Designing a minibinder against an archaeal DtxR-family repressor

The target is an archaeal iron (metal) dependent repressor of the DtxR family, possibly just one domain of the protein. Its site is largely helical, with a hydrophobic patch of methionine, leucine and isoleucine bordered by arginines and short loops.

Target sequence: MITEVEGKYIMAIYEAQMNGIVGIGPKKMAEIMNVKRPTAYEVLNKLAGMGYLKKDMGKYTLTEEGMALARRVVRNHRIIETMLYRMGIEADRACTIASRIQVNIEDDVVELICNRLGNPKECPHGRPIPEGVDK

Starting binder: QKEEIKEIKKVFEELLKVAEDNEDYKIFVEMLYKFFKNNKIKIVIQVAKEIAEYTKNNAKDKEFYELLKRLLKVLKKLEKLLKQ

A model of the two together, with the target as the first chain:
Amino acid sequence: MITEVEGKYIMAIYEAQMNGIVGIGPKKMAEIMNVKRPTAYEVLNKLAGMGYLKKDMGKYTLTEEGMALARRVVRNHRIIETMLYRMGIEADRACTIASRIQVNIEDDVVELICNRLGNPKECPHGRPIPEGVDK
Amino acid sequence: QKEEIKEIKKVFEELLKVAEDNEDYKIFVEMLYKFFKNNKIKIVIQVAKEIAEYTKNNAKDKEFYELLKRLLKVLKKLEKLLKQ
């Protein structure tokens, strides 16, 4: 199981890859996360040691296991974000709250919420919600 | 601890009642309850605080806000007791 912070790192690399950016190094990650470079380096190396990232030429990309995790975390995030947005919460605030939940919500709860929302295909920011892999 | 759990369940029932005409509020309350049932007390406290701050300034949501405040009070008491 990964932490809330580690989930944010995974999401950032996922979104970079979806936009055609191959890998993120510690300097860029530190800027994205608003942390010192050694802090970003430690988190990236921990995630690599867990098998979710691979390091090449100073940049980190998602492994197959990392991509599977990233799709799950992103799905959880965007479903929770959509629920909160429909409650009337501003989209950026909904995103912030979703980031606190996204790694700790159980798959059956996420799927229940998704079904009750009408199986939305996009989040409030217009980004696609990854398909669920569970039945 | 038993009395706190009973009060928490009562507050969830009242939250569902207040939310009965708003499907989105119902989904939210049901999500919080599932976290509570799965012993994710810290997450329930964090999320309930965020929503309570949002609803504080909406007169239409005042009853929902007051119930969230009541829920938070009892959840924090329960969390403290479980640390002992």

The 84-residue binder meets the site mainly through its second and third helices. All structures and binding changes here are computed predictions, not measurements. Each variant is compared with the reference, meaning the best design so far, and every edit is on the binder.

Glu23Lys+Lys34Ala is predicted to weaken binding greatly. In the reference, Glu23 forms a salt bridge with target Arg116, and Lys34 rests against target Val109 and Leu112. Reversing one charge and trimming the other side chain plausibly costs both interactions, but the variant cannot be docked reliably, so the cause is uncertain.

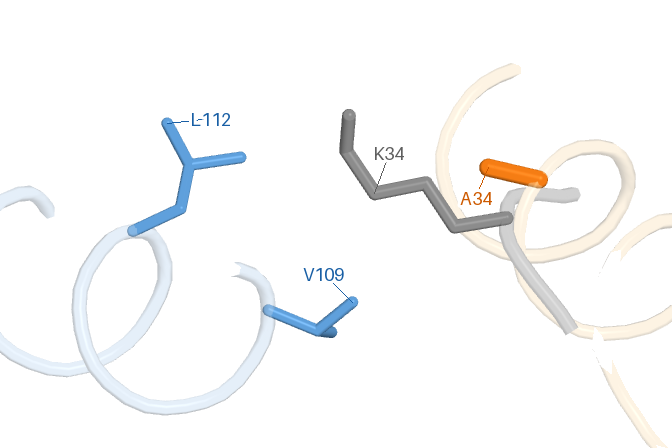
Lys34Ala near target Val109 and Leu112, overlaid on the earlier pose, with the old side chain gray, the new one orange and target residues blue. Dashes in these pictures mark polar contacts in a single prediction; some don't hold up in repeat predictions, and the text doesn't count them.

With Asp24Glu, predicted binding is stronger. Both side chains lie against target Arg86 and Met87, while binder Phe28 gains contact with target Met83. The extra methylene may let the helix settle better on the hydrophobic patch. This becomes the reference.

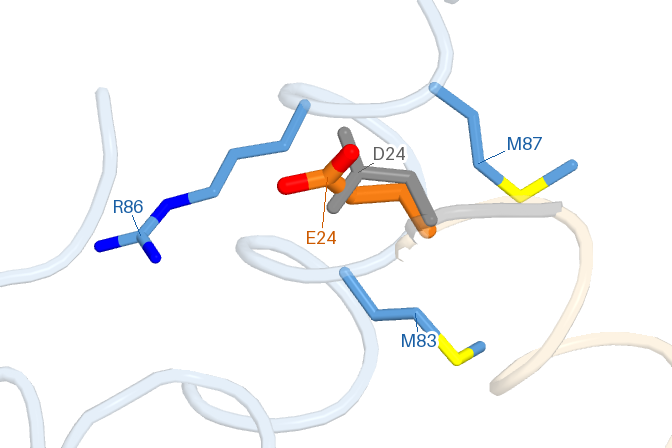
Asp24Glu with target Met83, Arg86 and Met87.

Tyr25Phe+Lys40Glu makes predicted binding much weaker. Phe25 still touches target Met87, as tyrosine did. In the binder's loop, however, Lys40 had a hydrogen bond to the backbone of target Asn104 and a salt bridge with target Glu106. Glu40 loses both and puts two negative charges together, making it the likelier cause.

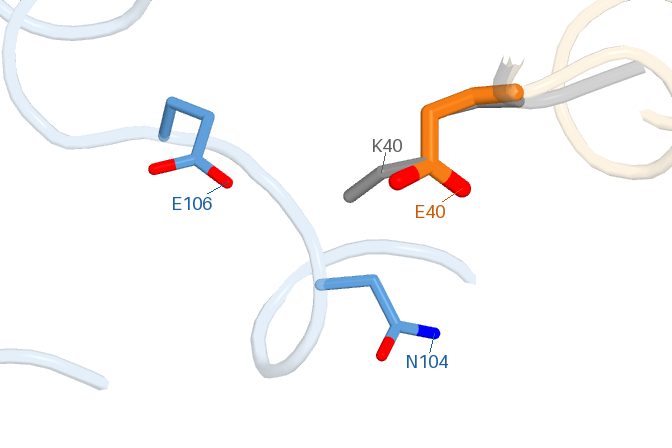
Lys40Glu with target Asn104 and Glu106.

Phe28Ile+Val47Ala is expected to reduce affinity sharply. In the reference, Phe28 covers target Met83 and Met87, and Val47 meets target Ile101. Shrinking both may leave the hydrophobic center underfilled, though the variant has no trustworthy pose to check this against.

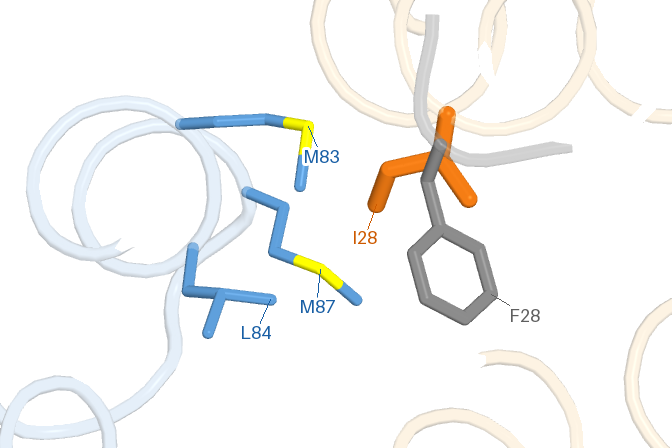
Phe28Ile with target Met83, Leu84 and Met87.

For Glu30Tyr+Glu50Asn, predicted binding is reduced. Tyr30 trades a salt bridge with target Arg116 for contact with target Leu112. Asn50 stays against target Ile97, but replaces salt bridges to target Arg93 and Arg100 with a hydrogen bond to Arg93. Neutral groups probably suit this positive rim less well than acids.

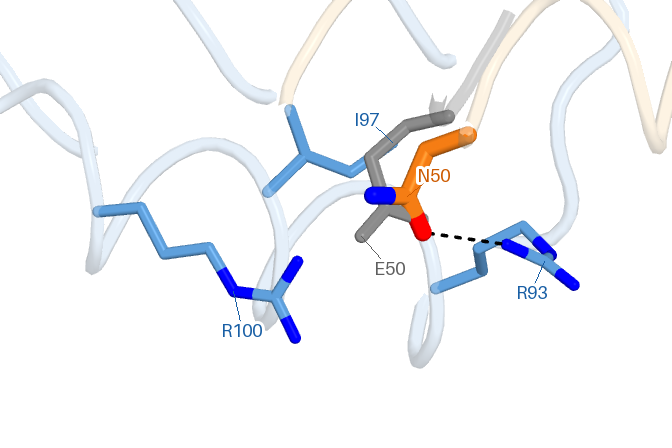
Glu50Asn with target Arg93, Ile97 and Arg100.

Predicted binding is far weaker with Asn38Met+Ile43Phe. Met38 gives up a hydrogen bond to target Glu106 and touches target Leu112. Position 43, formerly beside target Asn104, now meets target Ile80, Ile105, Val109 and Ile113. The binder shifts, and although its Phe35 gains contacts, Glu23 loses target Arg116 and Ile27 loses target Met83. The new packing seems to come at the expense of a better overall fit.

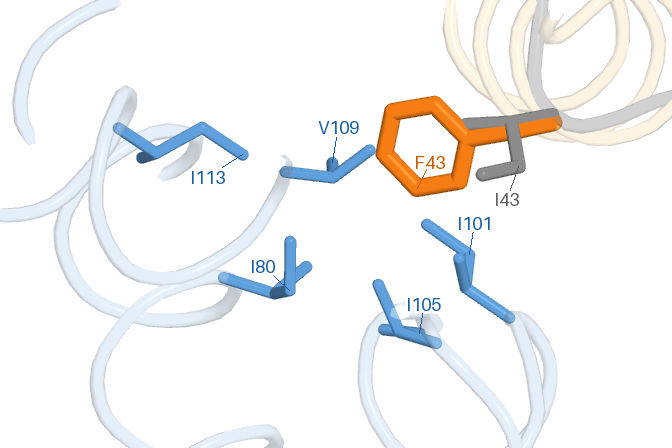
Ile43Phe with target Ile80, Ile101, Ile105, Val109 and Ile113, the old binder overlaid on the new pose.

Tyr54His leaves predicted binding essentially unchanged. Histidine keeps a ring against target Gly88 and Ile89 but lacks tyrosine's hydrogen bond to the Gly88 backbone. Binder Lys40 also loses its salt bridge with target Glu106, so neither bond appears essential on its own. The reference keeps tyrosine.

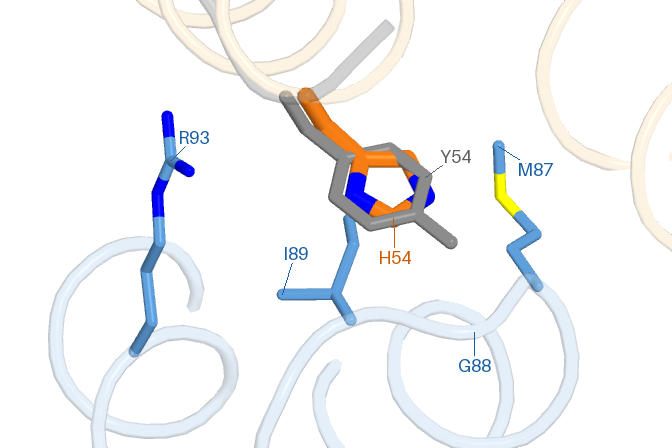
Tyr54His with target Met87, Gly88, Ile89 and Arg93.

Gln46Tyr+Ile51Val+Asp61Tyr is predicted to strengthen binding. Gln46 only grazed target Arg100, whereas Tyr46 lies against both Arg100 and Ile97, a good setting for a flat ring. Position 51 remains at the fringe of the hydrophobic patch, and position 61 has no lasting contact. Elsewhere, binder Tyr25 gains a hydrogen bond to the target's Met87 backbone, while Glu50 loses its salt bridge to target Arg100. Tyr46 is a plausible contributor, but its effect is not isolated. All three edits enter the reference.

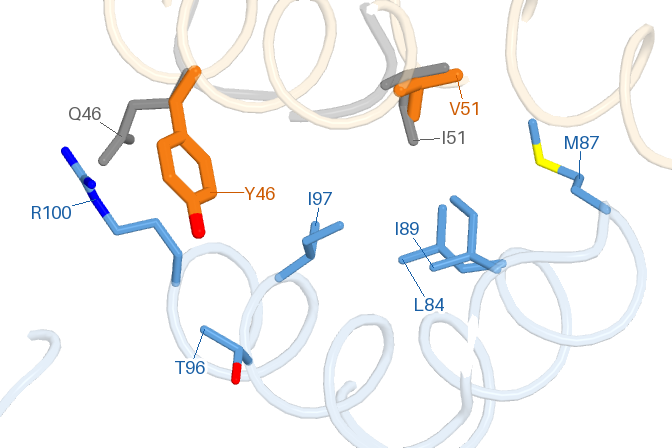
Ile51Val and Gln46Tyr with target Leu84, Met87, Ile89, Thr96, Ile97 and Arg100.

With Tyr25Met+Ile27Ser, predicted binding is about the same. Met25 keeps contact with target Met87 without the backbone hydrogen bond. Ser27 still reaches target Met83 and Ile113 but no longer Arg116 or Leu117. Binder Lys40 loses its backbone bond too. New contacts from binder Glu24, Lys26 and Met31, to target Leu117, Arg116 and Ile101 respectively, may compensate. Neither edit is kept.

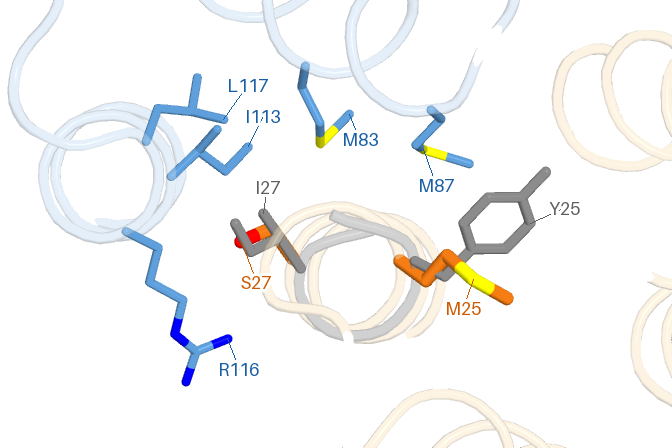
Ile27Ser and Tyr25Met with target Met83, Met87, Ile113, Arg116 and Leu117.

Glu30Asp+Ile43Leu is expected to enhance affinity. The shorter acid preserves the salt bridge with target Arg116, and position 43 switches from target Asn104 to Arg100. Leucine's shape may fit the arginine's aliphatic stem better, although either edit could be responsible. The pair is carried forward.

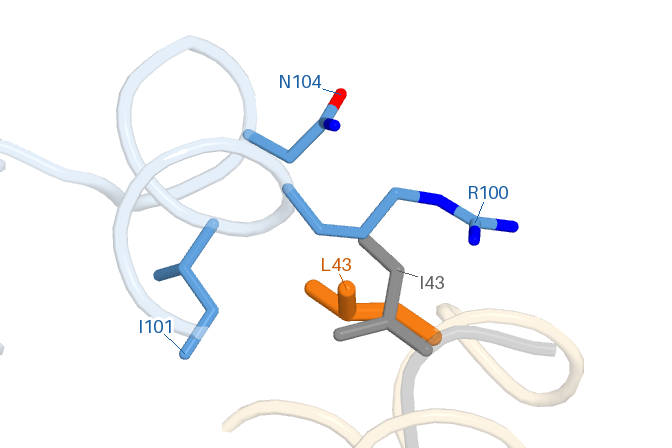
Ile43Leu with target Arg100, Ile101 and Asn104.

Lys34Arg+Tyr54His leaves predicted binding roughly level. Arg34 retains contact with target Val109 and adds a salt bridge to target Asp108. His54 stays on the same target loop, with its backbone hydrogen bond going to Met87 instead of Gly88. Binder Phe28 loses target Leu84, perhaps offsetting the new bridge. The reference stands.

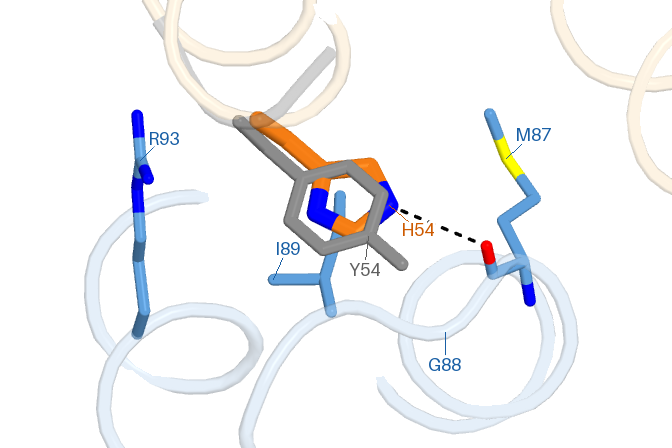
Tyr54His with target Met87, Gly88, Ile89 and Arg93.

For Leu16Ile+Ile27Leu+Tyr54His, predicted binding is again about unchanged. Position 16, in the first helix, makes no persistent contact. Leu27 meets the same target residues as isoleucine, namely Met83, Ile113, Arg116 and Leu117, as suits such a similar side chain. His54 again bonds to the target's Met87 backbone, and Phe28 again loses target Leu84. None of these edits is kept.

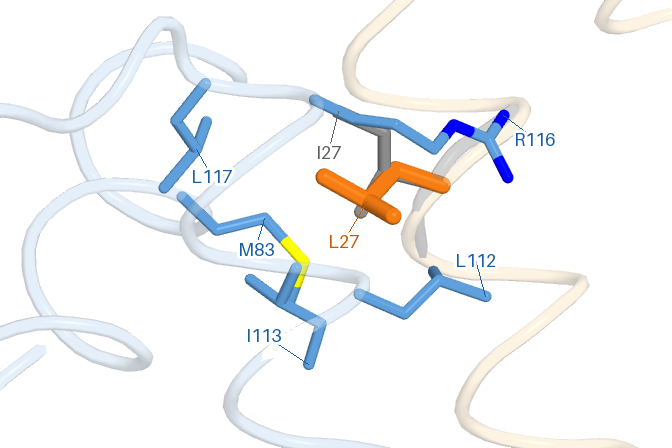
Ile27Leu with target Met83, Leu112, Ile113, Arg116 and Leu117.

Glu23Asp+Lys26Arg+Asn38His has little effect on predicted binding. Asp23 loses the salt bridge with target Arg116, and Arg26 brings positive charge close to that residue, which Lys26 only brushed. His38 touches target Glu106 without asparagine's hydrogen bond. These look like losses, so the contacts do not explain the result. The reference stays.

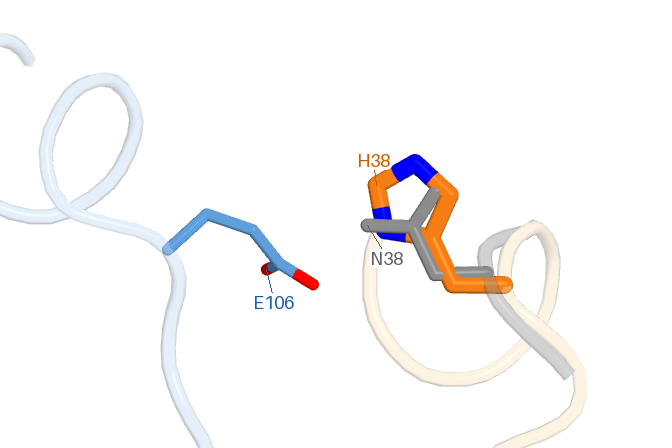
Asn38His with target Glu106.

Ile27Tyr is predicted to weaken binding. Tyrosine keeps contact with target Arg116 and Leu117 and hydrogen bonds to the Arg116 backbone, but loses target Met83 and Ile113. Binder Glu23 also loses its salt bridge. Since both serine and leucine retained Met83 and Ile113, the ring is probably too bulky to sit against them.

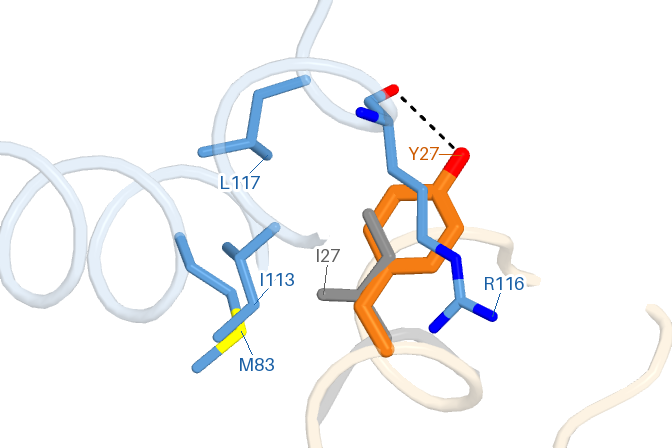
Ile27Tyr with target Met83, Ile113, Arg116 and Leu117.

With Lys76Glu, predicted binding is effectively unchanged. Neither residue at this fourth-helix position makes a steady target contact, which likely explains why reversing the charge matters so little. The reference keeps lysine.

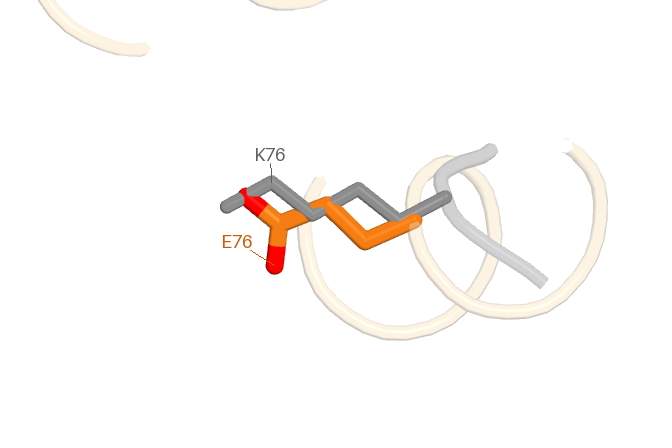
Lys76Glu, with no target residue near enough to show.

Tyr25Lys+Ile27Phe is expected to reduce affinity greatly. Lys25 loses the backbone hydrogen bond to target Met87 and scarcely reaches that residue. Phe27, like tyrosine before it, retains target Arg116 and Leu117 but loses Met83 and Ile113. Binder Tyr61 picks up a bond to the target's Met87 backbone, apparently too little to offset the poorer hydrophobic packing.

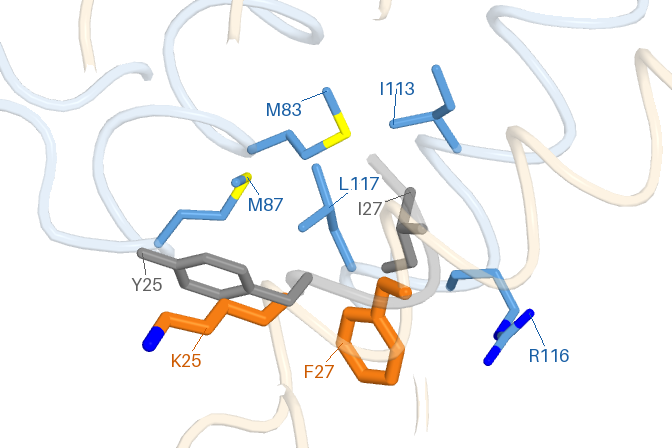
Ile27Phe and Tyr25Lys with target Met83, Met87, Ile113, Arg116 and Leu117.

The best design overall carries Asp24Glu+Glu30Asp+Ile43Leu+Gln46Tyr+Ile51Val+Asp61Tyr. Its predicted binding is much stronger than that of the starting binder, and its interface is modelled with confidence.

Final binder: QKEEIKEIKKVFEELLKVAEDNEEYKIFVDMLYKFFKNNKIKLVIYVAKEVAEYTKNNAKYKEFYELLKRLLKVLKKLEKLLKQ

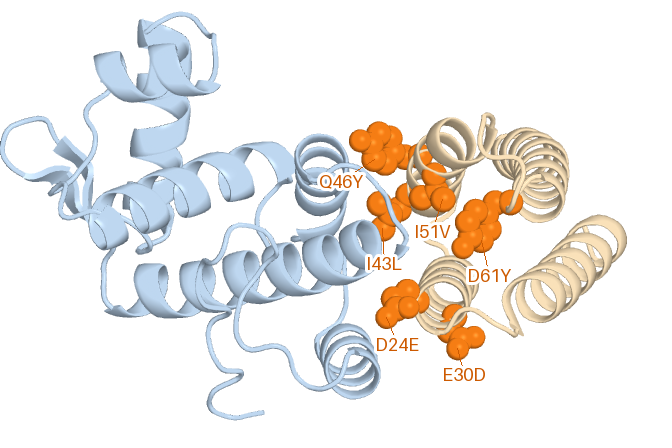
The final complex, with the target pale blue, the binder pale orange and side chains that differ from the start as orange spheres.

For this target, the predictions favor a closely fitted hydrophobic center. Binder Ile27, Phe28 and Met31 cover target Met83, Leu84, Met87 and Ile113, while Phe35 and Val47 meet target Ile101. Position 27 does best with a compact, nonaromatic side chain, and position 25 with one that packs against target Met87, such as tyrosine or methionine. Binder Leu43 and Tyr46 provide nonpolar surface along target Arg100, and position 54 accepts tyrosine or histidine against the target's Gly88 loop.

Around that center, they favor complementary charge: binder acids at 23 and 30 near target Arg116, Glu24 beside target Arg86, Glu50 facing target Arg93, and Lys40 facing target Glu106. Individual polar bonds can be spared, and adding one does not guarantee a gain. The clearest thing to avoid is an aromatic ring at binder position 27. On the less direct evidence of paired edits, the predictions also disfavor reversing the charge at 23 or 40, neutralizing 30 and 50, shrinking 28 and 47, and placing bulky hydrophobic residues at 38 and 43.